A binder for this YheU family protein from Planctomycetota faces a chemical problem: the site mixes acidic, polar and hydrophobic side chains across helices, strands and loops. Burying greasy surface is favorable, but burying a charge without a partner is costly, and every side chain must fit the space available.

Target sequence: MKIPHTQVSAEALRAIVEEFVTRDGTDYTHVAQRISDVYGLLKTGDAELHFDAETNSCNIVMRST

Starting minibinder: MSKEEKRKLLIGIVHAVFIQKAERTKKKYRKDLKKAKSKKEKEKVRKKYEKIFVKINKKFEKVIKSVAPDLSSKQIGAIATDFLIETKKLIFN

Structure prediction before any mutation:
């Protein structure tokens, strides 16, 4: 399910993005840059928030179309 | 979508995100606990993660308030308390 990033609060969006960029934990030296990049992609519409209630997961995915 | 349905959805999203944070915290706690060689070191590890657990729950409540501003303080408190109980069991049990 696609969630418009403008329909979540700024605090919720930050929590979602921060969790996503740190999810695998393999490279935290670039976390601030990754957060900034993801915000930029959401702002331009190149990336989207997706929520799956069956897996109880929130993901950021690239928009292909 | 009704206002109530949207609120329920957003609360569910926040819950999912913070459960994922708590699961990673459990993993790190277990790893650090295995590295601790003495009872004193294990107690220090436990105290470290208790502080992290408290911070996670304080942030959860703040974010819930932000996505559900029309809920009362009592309703927000109930949601926050249920989450605290859930994550305490998840991380430390």
């Amino acid at each position: 399910m696609k969630i418009p990033h403008t329909q979540v609060s700024a605090e919720a969006l930050r929590a979602i993005v921060e969790e996503f960029v740190t999810r695998d934990g393999t490279d935290y030296t670039h976390v601030a840059q990754r957060i900034s990049d993801v915000y930029g992609l959401l702002k331009t519409g190149d990336a989207e928030l997706h929520f799956d209630a069956e897996t109880n997961s929130c993901n950021i995915v690239m928009r292909s179309t | 979508m009704s206002k109530e349905e949207k609120r329920k959805l957003l609360i569910g999203i926040v819950h999912a995100v913070f459960i994922q944070k708590a699961e990673r915290t459990k993993k790190k706690y277990r790893k650090d606990l295995k590295k601790a060689k003495s009872k004193k070191e294990k107690e220090k590890v436990r105290k470290k993660y208790e502080k992290i657990f408290v911070k996670i729950n304080k942030k959860f409540e703040k974010v819930i308030k932000s996505v559900a501003p029309d809920l009362s303080s009592k309703q927000i408190g109930a949601i926050a308390t249920d989450f605290l109980i859930e994550t305490k069991k998840l991380i430390f049990n």

All structures and binding effects here come from computation, not measurement. Each trial mutates the binder's parent sequence, the best design so far, and is compared with it.

Trial 1 changes leucine 9 to isoleucine, glycine 12 to threonine and isoleucine 13 to methionine, all in the first helix. The starting design has no reliable placement on the target, so their contacts are unknown. Do these mutations improve predicted binding?

Result: No, they make it worse. The variant cannot be placed either, leaving no structural explanation.

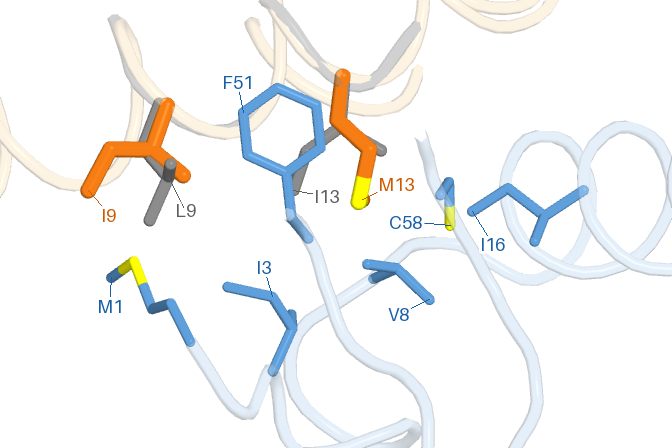
Isoleucine 13 to methionine and leucine 9 to isoleucine near target Met1, Ile3 and Phe51, with old side chains gray, new ones orange and target residues blue. Each close-up shows one of several predicted models, with close polar atoms joined by dashes; the description keeps to bonds found in a majority of the models.

Trial 2 changes lysine 21 to glutamine, removing a charge from the first helix at a position whose contacts are still unknown. For predicted binding, is this an upgrade or a downgrade?

Result: An upgrade. The binder now settles on the target, with Gln21 grazing target Glu19, though so light a contact hardly explains the gain. This becomes the parent sequence.

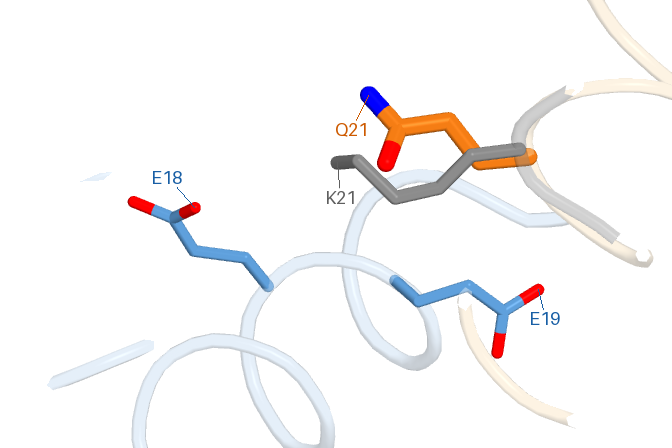
Lysine 21 to glutamine, with target Glu18 and Glu19.

Trial 3 changes phenylalanine 18 to leucine and glutamine 21 to asparagine. Phe18 rests on target Ala15, and Gln21 grazes target Glu19. Is the variant predicted to be affinity-enhancing, affinity-reducing or neutral?

Result: Affinity-reducing. The placement becomes uncertain again. Both replacements are smaller and may fall short of the target helix, but either could be responsible.

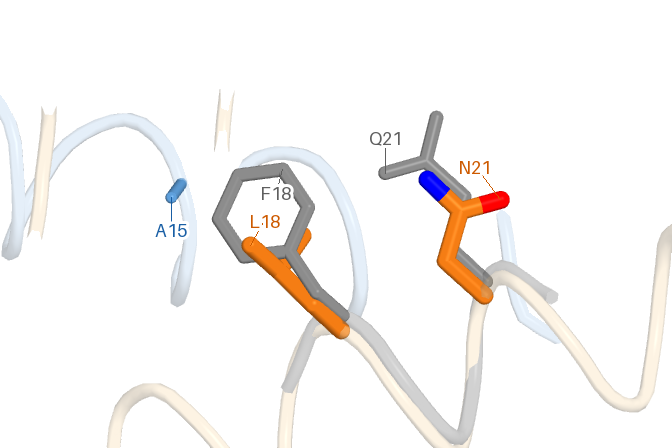
Phenylalanine 18 to leucine and glutamine 21 to asparagine, with target Ala15.

Trial 4 returns glutamine 21 to lysine and changes lysine 59 to tyrosine. Gln21 lies beside target Glu19, while Lys59, in the second helix, forms a salt bridge with target Glu18. Does this hurt predicted binding?

Result: No, it helps, and both mutations are kept. Lys21 takes over the salt bridge and lies against target Ala15 and Glu19. Tyr59 covers Ala15 and hydrogen-bonds to Glu18. Binder Ala16 gains target Phe51 as Leu9 loses it, and binder Arg24 engages target Tyr28. Tyr59 is now the only difference from the start, so it earns the gain over that design, probably by combining a nonpolar ring with a hydrogen-bonding tip.

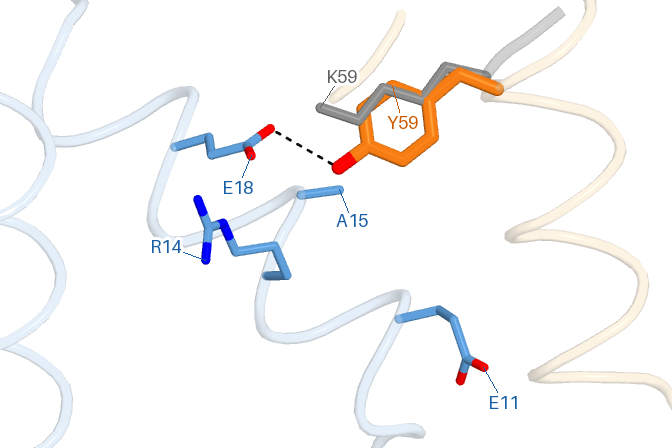
Lysine 59 to tyrosine, with target Glu11, Arg14, Ala15 and Glu18.

Trial 5 changes lysine 21 to asparagine and serine 66 to lysine. Lys21 holds the salt bridge to target Glu18, while Ser66, in the second helix, hydrogen-bonds to target Ser9 and touches Glu11. What is the predicted binding outcome?

Result: A large reduction, with no dependable model of the complex. Asparagine cannot form the salt bridge, and lysine may be too long for the serine's place.

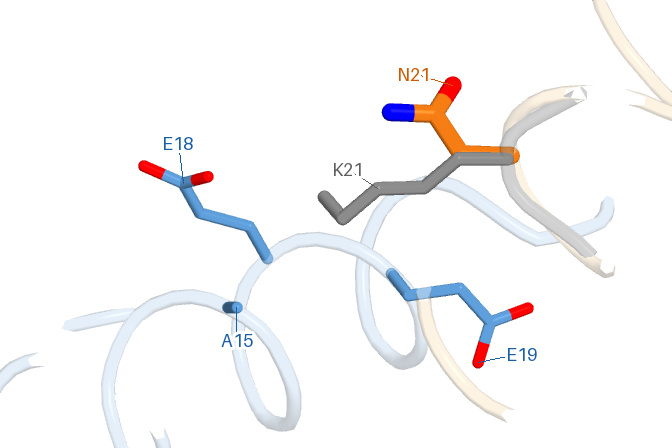
Lysine 21 to asparagine, laid onto the parent's pose, with target Ala15, Glu18 and Glu19.

Trial 6 changes valine 17 to arginine. Val17, in the first helix, sits against target Ile16 and Glu19. Does this improve predicted binding?

Result: No, it makes it much worse, and the binder loses its defined position. Despite the nearby glutamate, this spot probably needs a compact hydrophobic group and cannot bury a long, charged one.

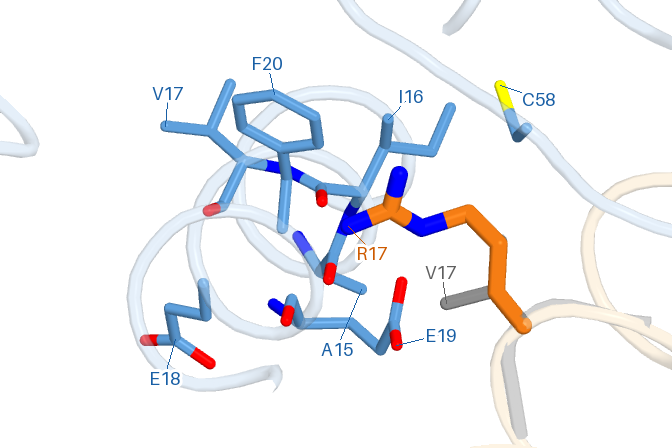
Valine 17 to arginine, laid onto the parent's pose, with target residues including Ile16 and Glu19.

Trial 7 changes tyrosine 59 to glycine and valine 67 to threonine. Tyr59 contacts target Ala15 and Glu18, and Val67, in the second helix, brushes target Ser9 and Ala12. Is this a predicted upgrade or downgrade?

Result: Neither; a sideways move, and it is not kept. Thr67 retains the light contacts, Gly59 makes no lasting ones, and Lys21 loses its salt bridge. New contacts may compensate: binder Leu9 replaces Ala16 on target Phe51, Ile13 reaches target Ile16, and Arg24 pairs with target Glu19. The tyrosine appears useful but dispensable.

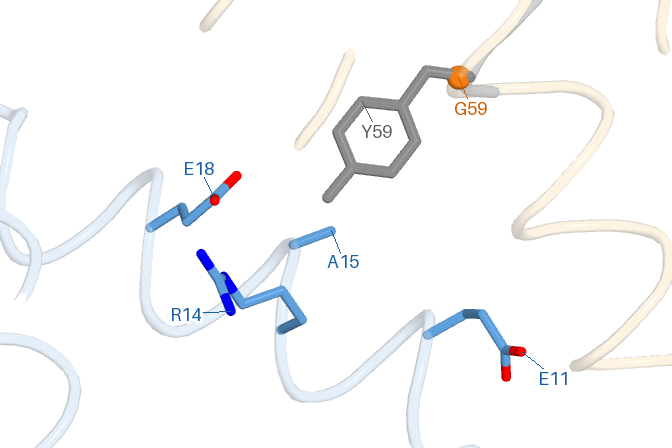
Tyrosine 59 to glycine, with target Glu11, Arg14, Ala15 and Glu18.

Trial 8 changes alanine 16 to serine, lysine 21 to asparagine and valine 63 to asparagine. Ala16 nestles against target Phe51 and Asn56, Lys21 pairs with target Glu18, and Val63, in the second helix, touches target Glu11 and Ala12. Is the predicted effect affinity-enhancing, affinity-reducing or neutral?

Result: Strongly affinity-reducing, with no trustworthy placement. Making nonpolar contacts polar while removing a salt bridge is a plausible cause. Asn21 has accompanied a loss each time, though never as the only mutation.

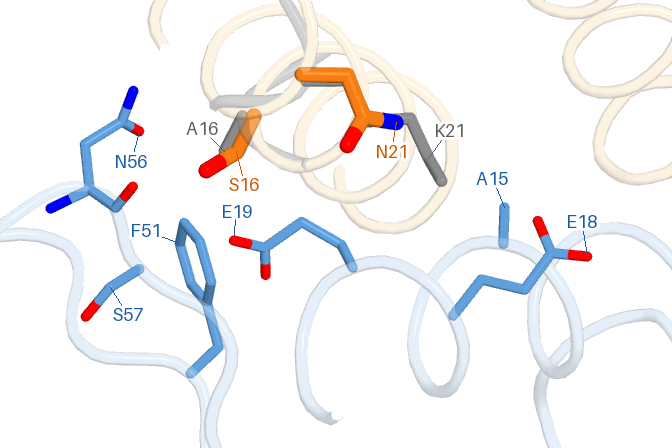
Lysine 21 to asparagine and alanine 16 to serine, laid onto the parent's pose, with target Glu18, Phe51 and their neighbors.

Trial 9 changes arginine 24 to lysine, valine 63 to isoleucine and valine 67 to isoleucine. Arg24, in the first helix, hydrogen-bonds to target Tyr28 and the backbone of Thr22. Val63 meets target Glu11 and Ala12, and Val67 skims target Ser9 and Ala12. Does this hurt predicted binding?

Result: Yes, badly, and the arrangement becomes uncertain. The isoleucines may crowd the target helix, or lysine may substitute poorly for arginine's broad hydrogen-bonding group.

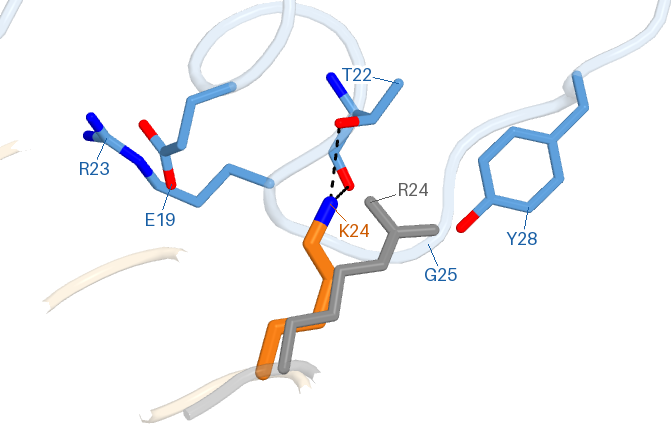
Arginine 24 to lysine, with target Glu19, Thr22, Arg23 and Tyr28.

Trial 10 changes glycine 12 to glutamine, isoleucine 13 to valine and lysine 28 to asparagine. Gly12 has no lasting contact, Ile13 lies against target Ile3, Phe51 and Cys58, and Lys28 grazes target Tyr28. What is the predicted outcome?

Result: An improvement, and all three are kept. Gln12 reaches target Phe51, Val13 retains Phe51 and Cys58, and Asn28 makes no steady contact. Binder Leu9 gains Phe51 as Ala16 loses it, and Arg24 gives up its earlier hydrogen bonds. Better coverage of the aromatic ring may contribute, as may replacing glycine within a helix, but no mutation is isolated.

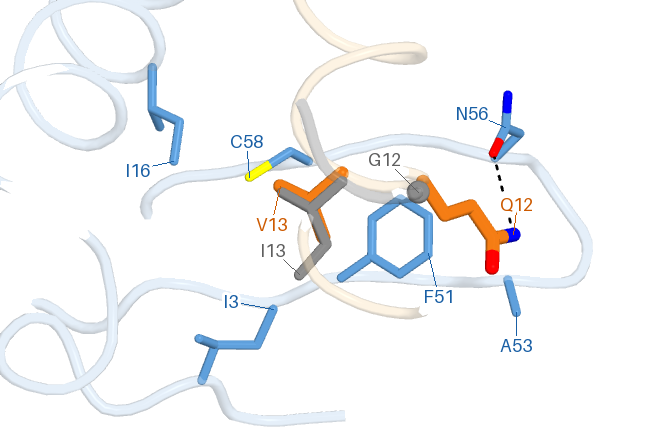
Isoleucine 13 to valine and glycine 12 to glutamine, with target residues including Ile3, Phe51 and Cys58.

Trial 11 changes lysine 31 to arginine in the first helix and aspartate 82 to asparagine in the third. Neither residue steadily touches the target. Does this improve predicted binding?

Result: Yes, and both are kept. The new side chains also lack steady contacts, although binder Lys21 gains a hydrogen bond to the backbone of target Ala15. Removing a negative charge might suit this acidic site, but the contacts leave the gain largely unexplained.

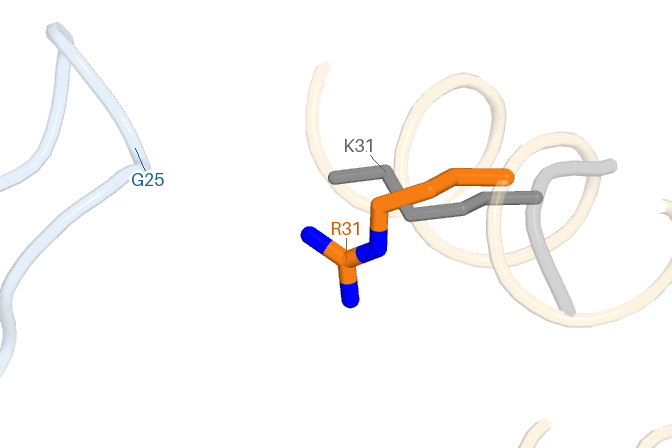
Lysine 31 to arginine, with target Gly25.

Trial 12 changes valine 17 to tyrosine and tyrosine 59 to phenylalanine. Val17 sits on target Ile16 and Glu19, and Tyr59 covers target Ala15 and hydrogen-bonds to Glu18. Is this a predicted upgrade or downgrade?

Result: A large downgrade, with no reliable placement. Phe59 lacks the hydroxyl, but an earlier variant tolerated losing that whole side chain. Bulk at position 17, where arginine also fares badly, is the likelier cause.

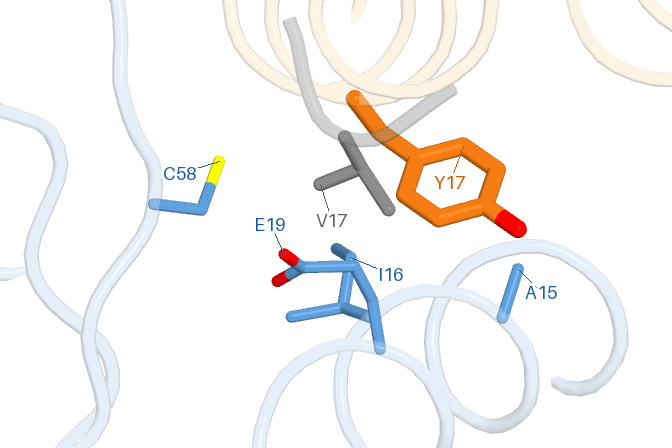
Valine 17 to tyrosine, with target Ala15, Ile16, Glu19 and Cys58.

Trial 13 changes lysine 6 to arginine. Lys6, early in the first helix, just reaches target Gln7. Is the predicted effect affinity-enhancing, affinity-reducing or neutral?

Result: Neutral, so the parent sequence stays. Arg6 hydrogen-bonds to Gln7, but a bond at the interface's edge probably gains little over bonding to water.

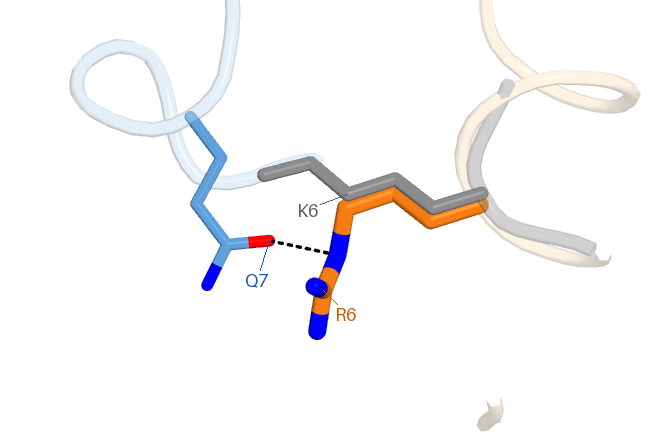
Lysine 6 to arginine, with target Gln7.

Trial 14 changes leucine 9 to lysine and arginine 24 to lysine. Leu9 rests on target Met1 and Phe51, and Arg24 now hydrogen-bonds to the backbone of target Arg23. Does this hurt predicted binding?

Result: Yes, severely. Lys9 keeps Met1 but loses Phe51, and binder Lys21 loses its backbone hydrogen bond. Lys24 still hydrogen-bonds, to target Tyr28 and the Thr22 backbone, so suspicion falls more on the charge introduced beside a hydrophobic patch at position 9.

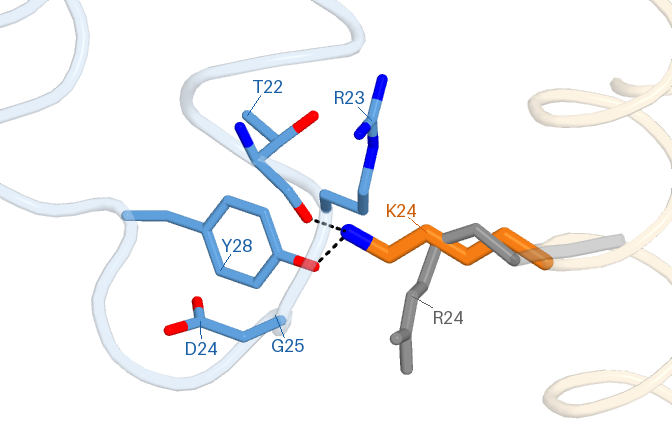
Arginine 24 to lysine, with the target segment from Thr22 to Gly25 and Tyr28.

Trial 15 changes leucine 9 to aspartate and arginine 24 to leucine, altering the same residues that meet target Met1, Phe51 and Arg23. What is the predicted outcome?

Result: A large reduction, and the complex is no longer well defined. Aspartate is a poor match for hydrophobic partners, and leucine's side chain cannot hydrogen-bond. Either or both could matter.

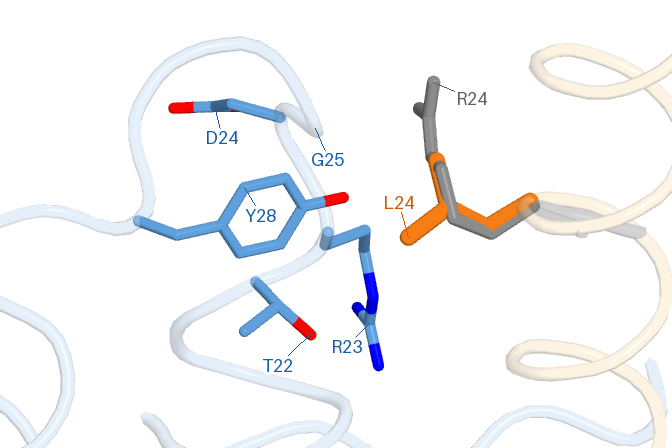
Arginine 24 to leucine, laid onto the parent's pose, with target Thr22, Arg23 and Tyr28.

Trial 16 changes alanine 16 to isoleucine. In the current parent sequence, Ala16 lies against target Phe51 and Asn56. Does this improve predicted binding?

Result: No, it makes it much worse. Ile16 keeps those partners and adds target Ser57, while binder Lys6 settles against target Gln7. More contact need not mean a better fit: the branched side chain probably strains a space suited to a methyl group.

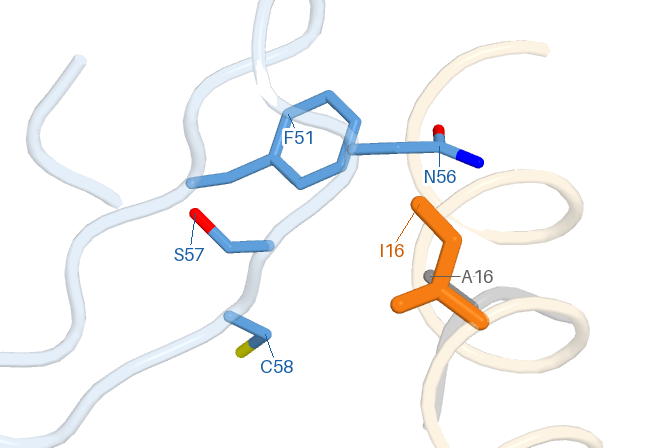
Alanine 16 to isoleucine, with target Phe51, Asn56, Ser57 and Cys58.

Trial 17 changes lysine 6 to leucine and glutamine 12 to lysine. Lys6 grazes target Gln7, and Gln12 lies on target Phe51. Is this a predicted upgrade or downgrade?

Result: Neither, and it is not kept. Leu6 rests on Gln7, Lys12 still covers Phe51, and binder Val13 gains target Ile3 and Ile16. The aliphatic stem at position 12 may matter more than its tip.

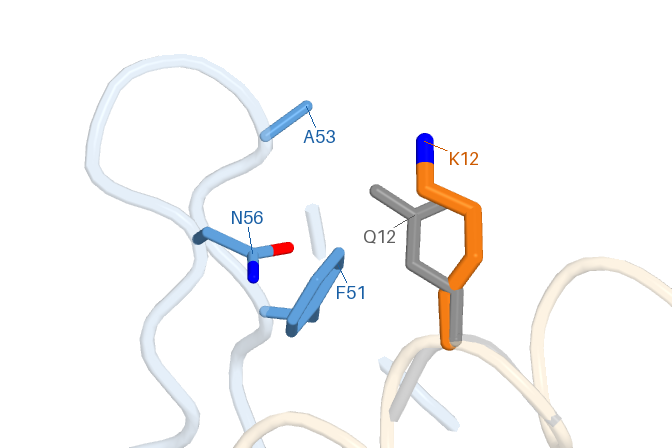
Glutamine 12 to lysine, with target Phe51, Ala53 and Asn56.

The best design overall comes from trial 11. It carries Gln12, Val13, Asn28, Arg31, Tyr59 and Asn82, has a confidently modelled interface, and is predicted to bind far better than the start.

Final sequence: MSKEEKRKLLIQVVHAVFIQKAERTKKNYRRDLKKAKSKKEKEKVRKKYEKIFVKINKYFEKVIKSVAPDLSSKQIGAIATNFLIETKKLIFN

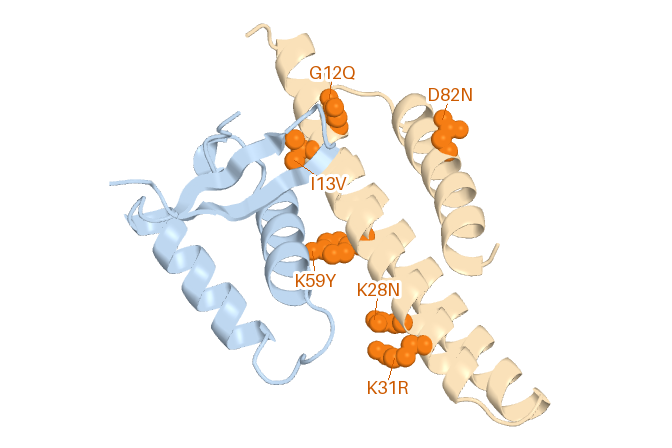
The final complex, with the target pale blue, the binder pale orange and side chains that differ from the start as orange spheres.

The predictions favor a binder that covers the target's hydrophobic patch around Phe51 with hydrophobic residues at binder positions 9 and 13, a long stem at 12 and a small alanine at 16. Against the target helix, they favor compact Val17 on target Ile16, Phe18 on Ala15, and Lys21 and the more dispensable Tyr59 as partners for Glu18. Binder Val63 and Ser66 fit near target Glu11, and Arg24 reaches the target backbone at Arg23, while position 6 is tolerant. The clearest things to avoid are bulky replacements at 16 and 17. Charge at 9, asparagine at 21, replacing Arg24, and larger side chains at 63, 66 and 67 are also disfavored, though only in combination with other mutations.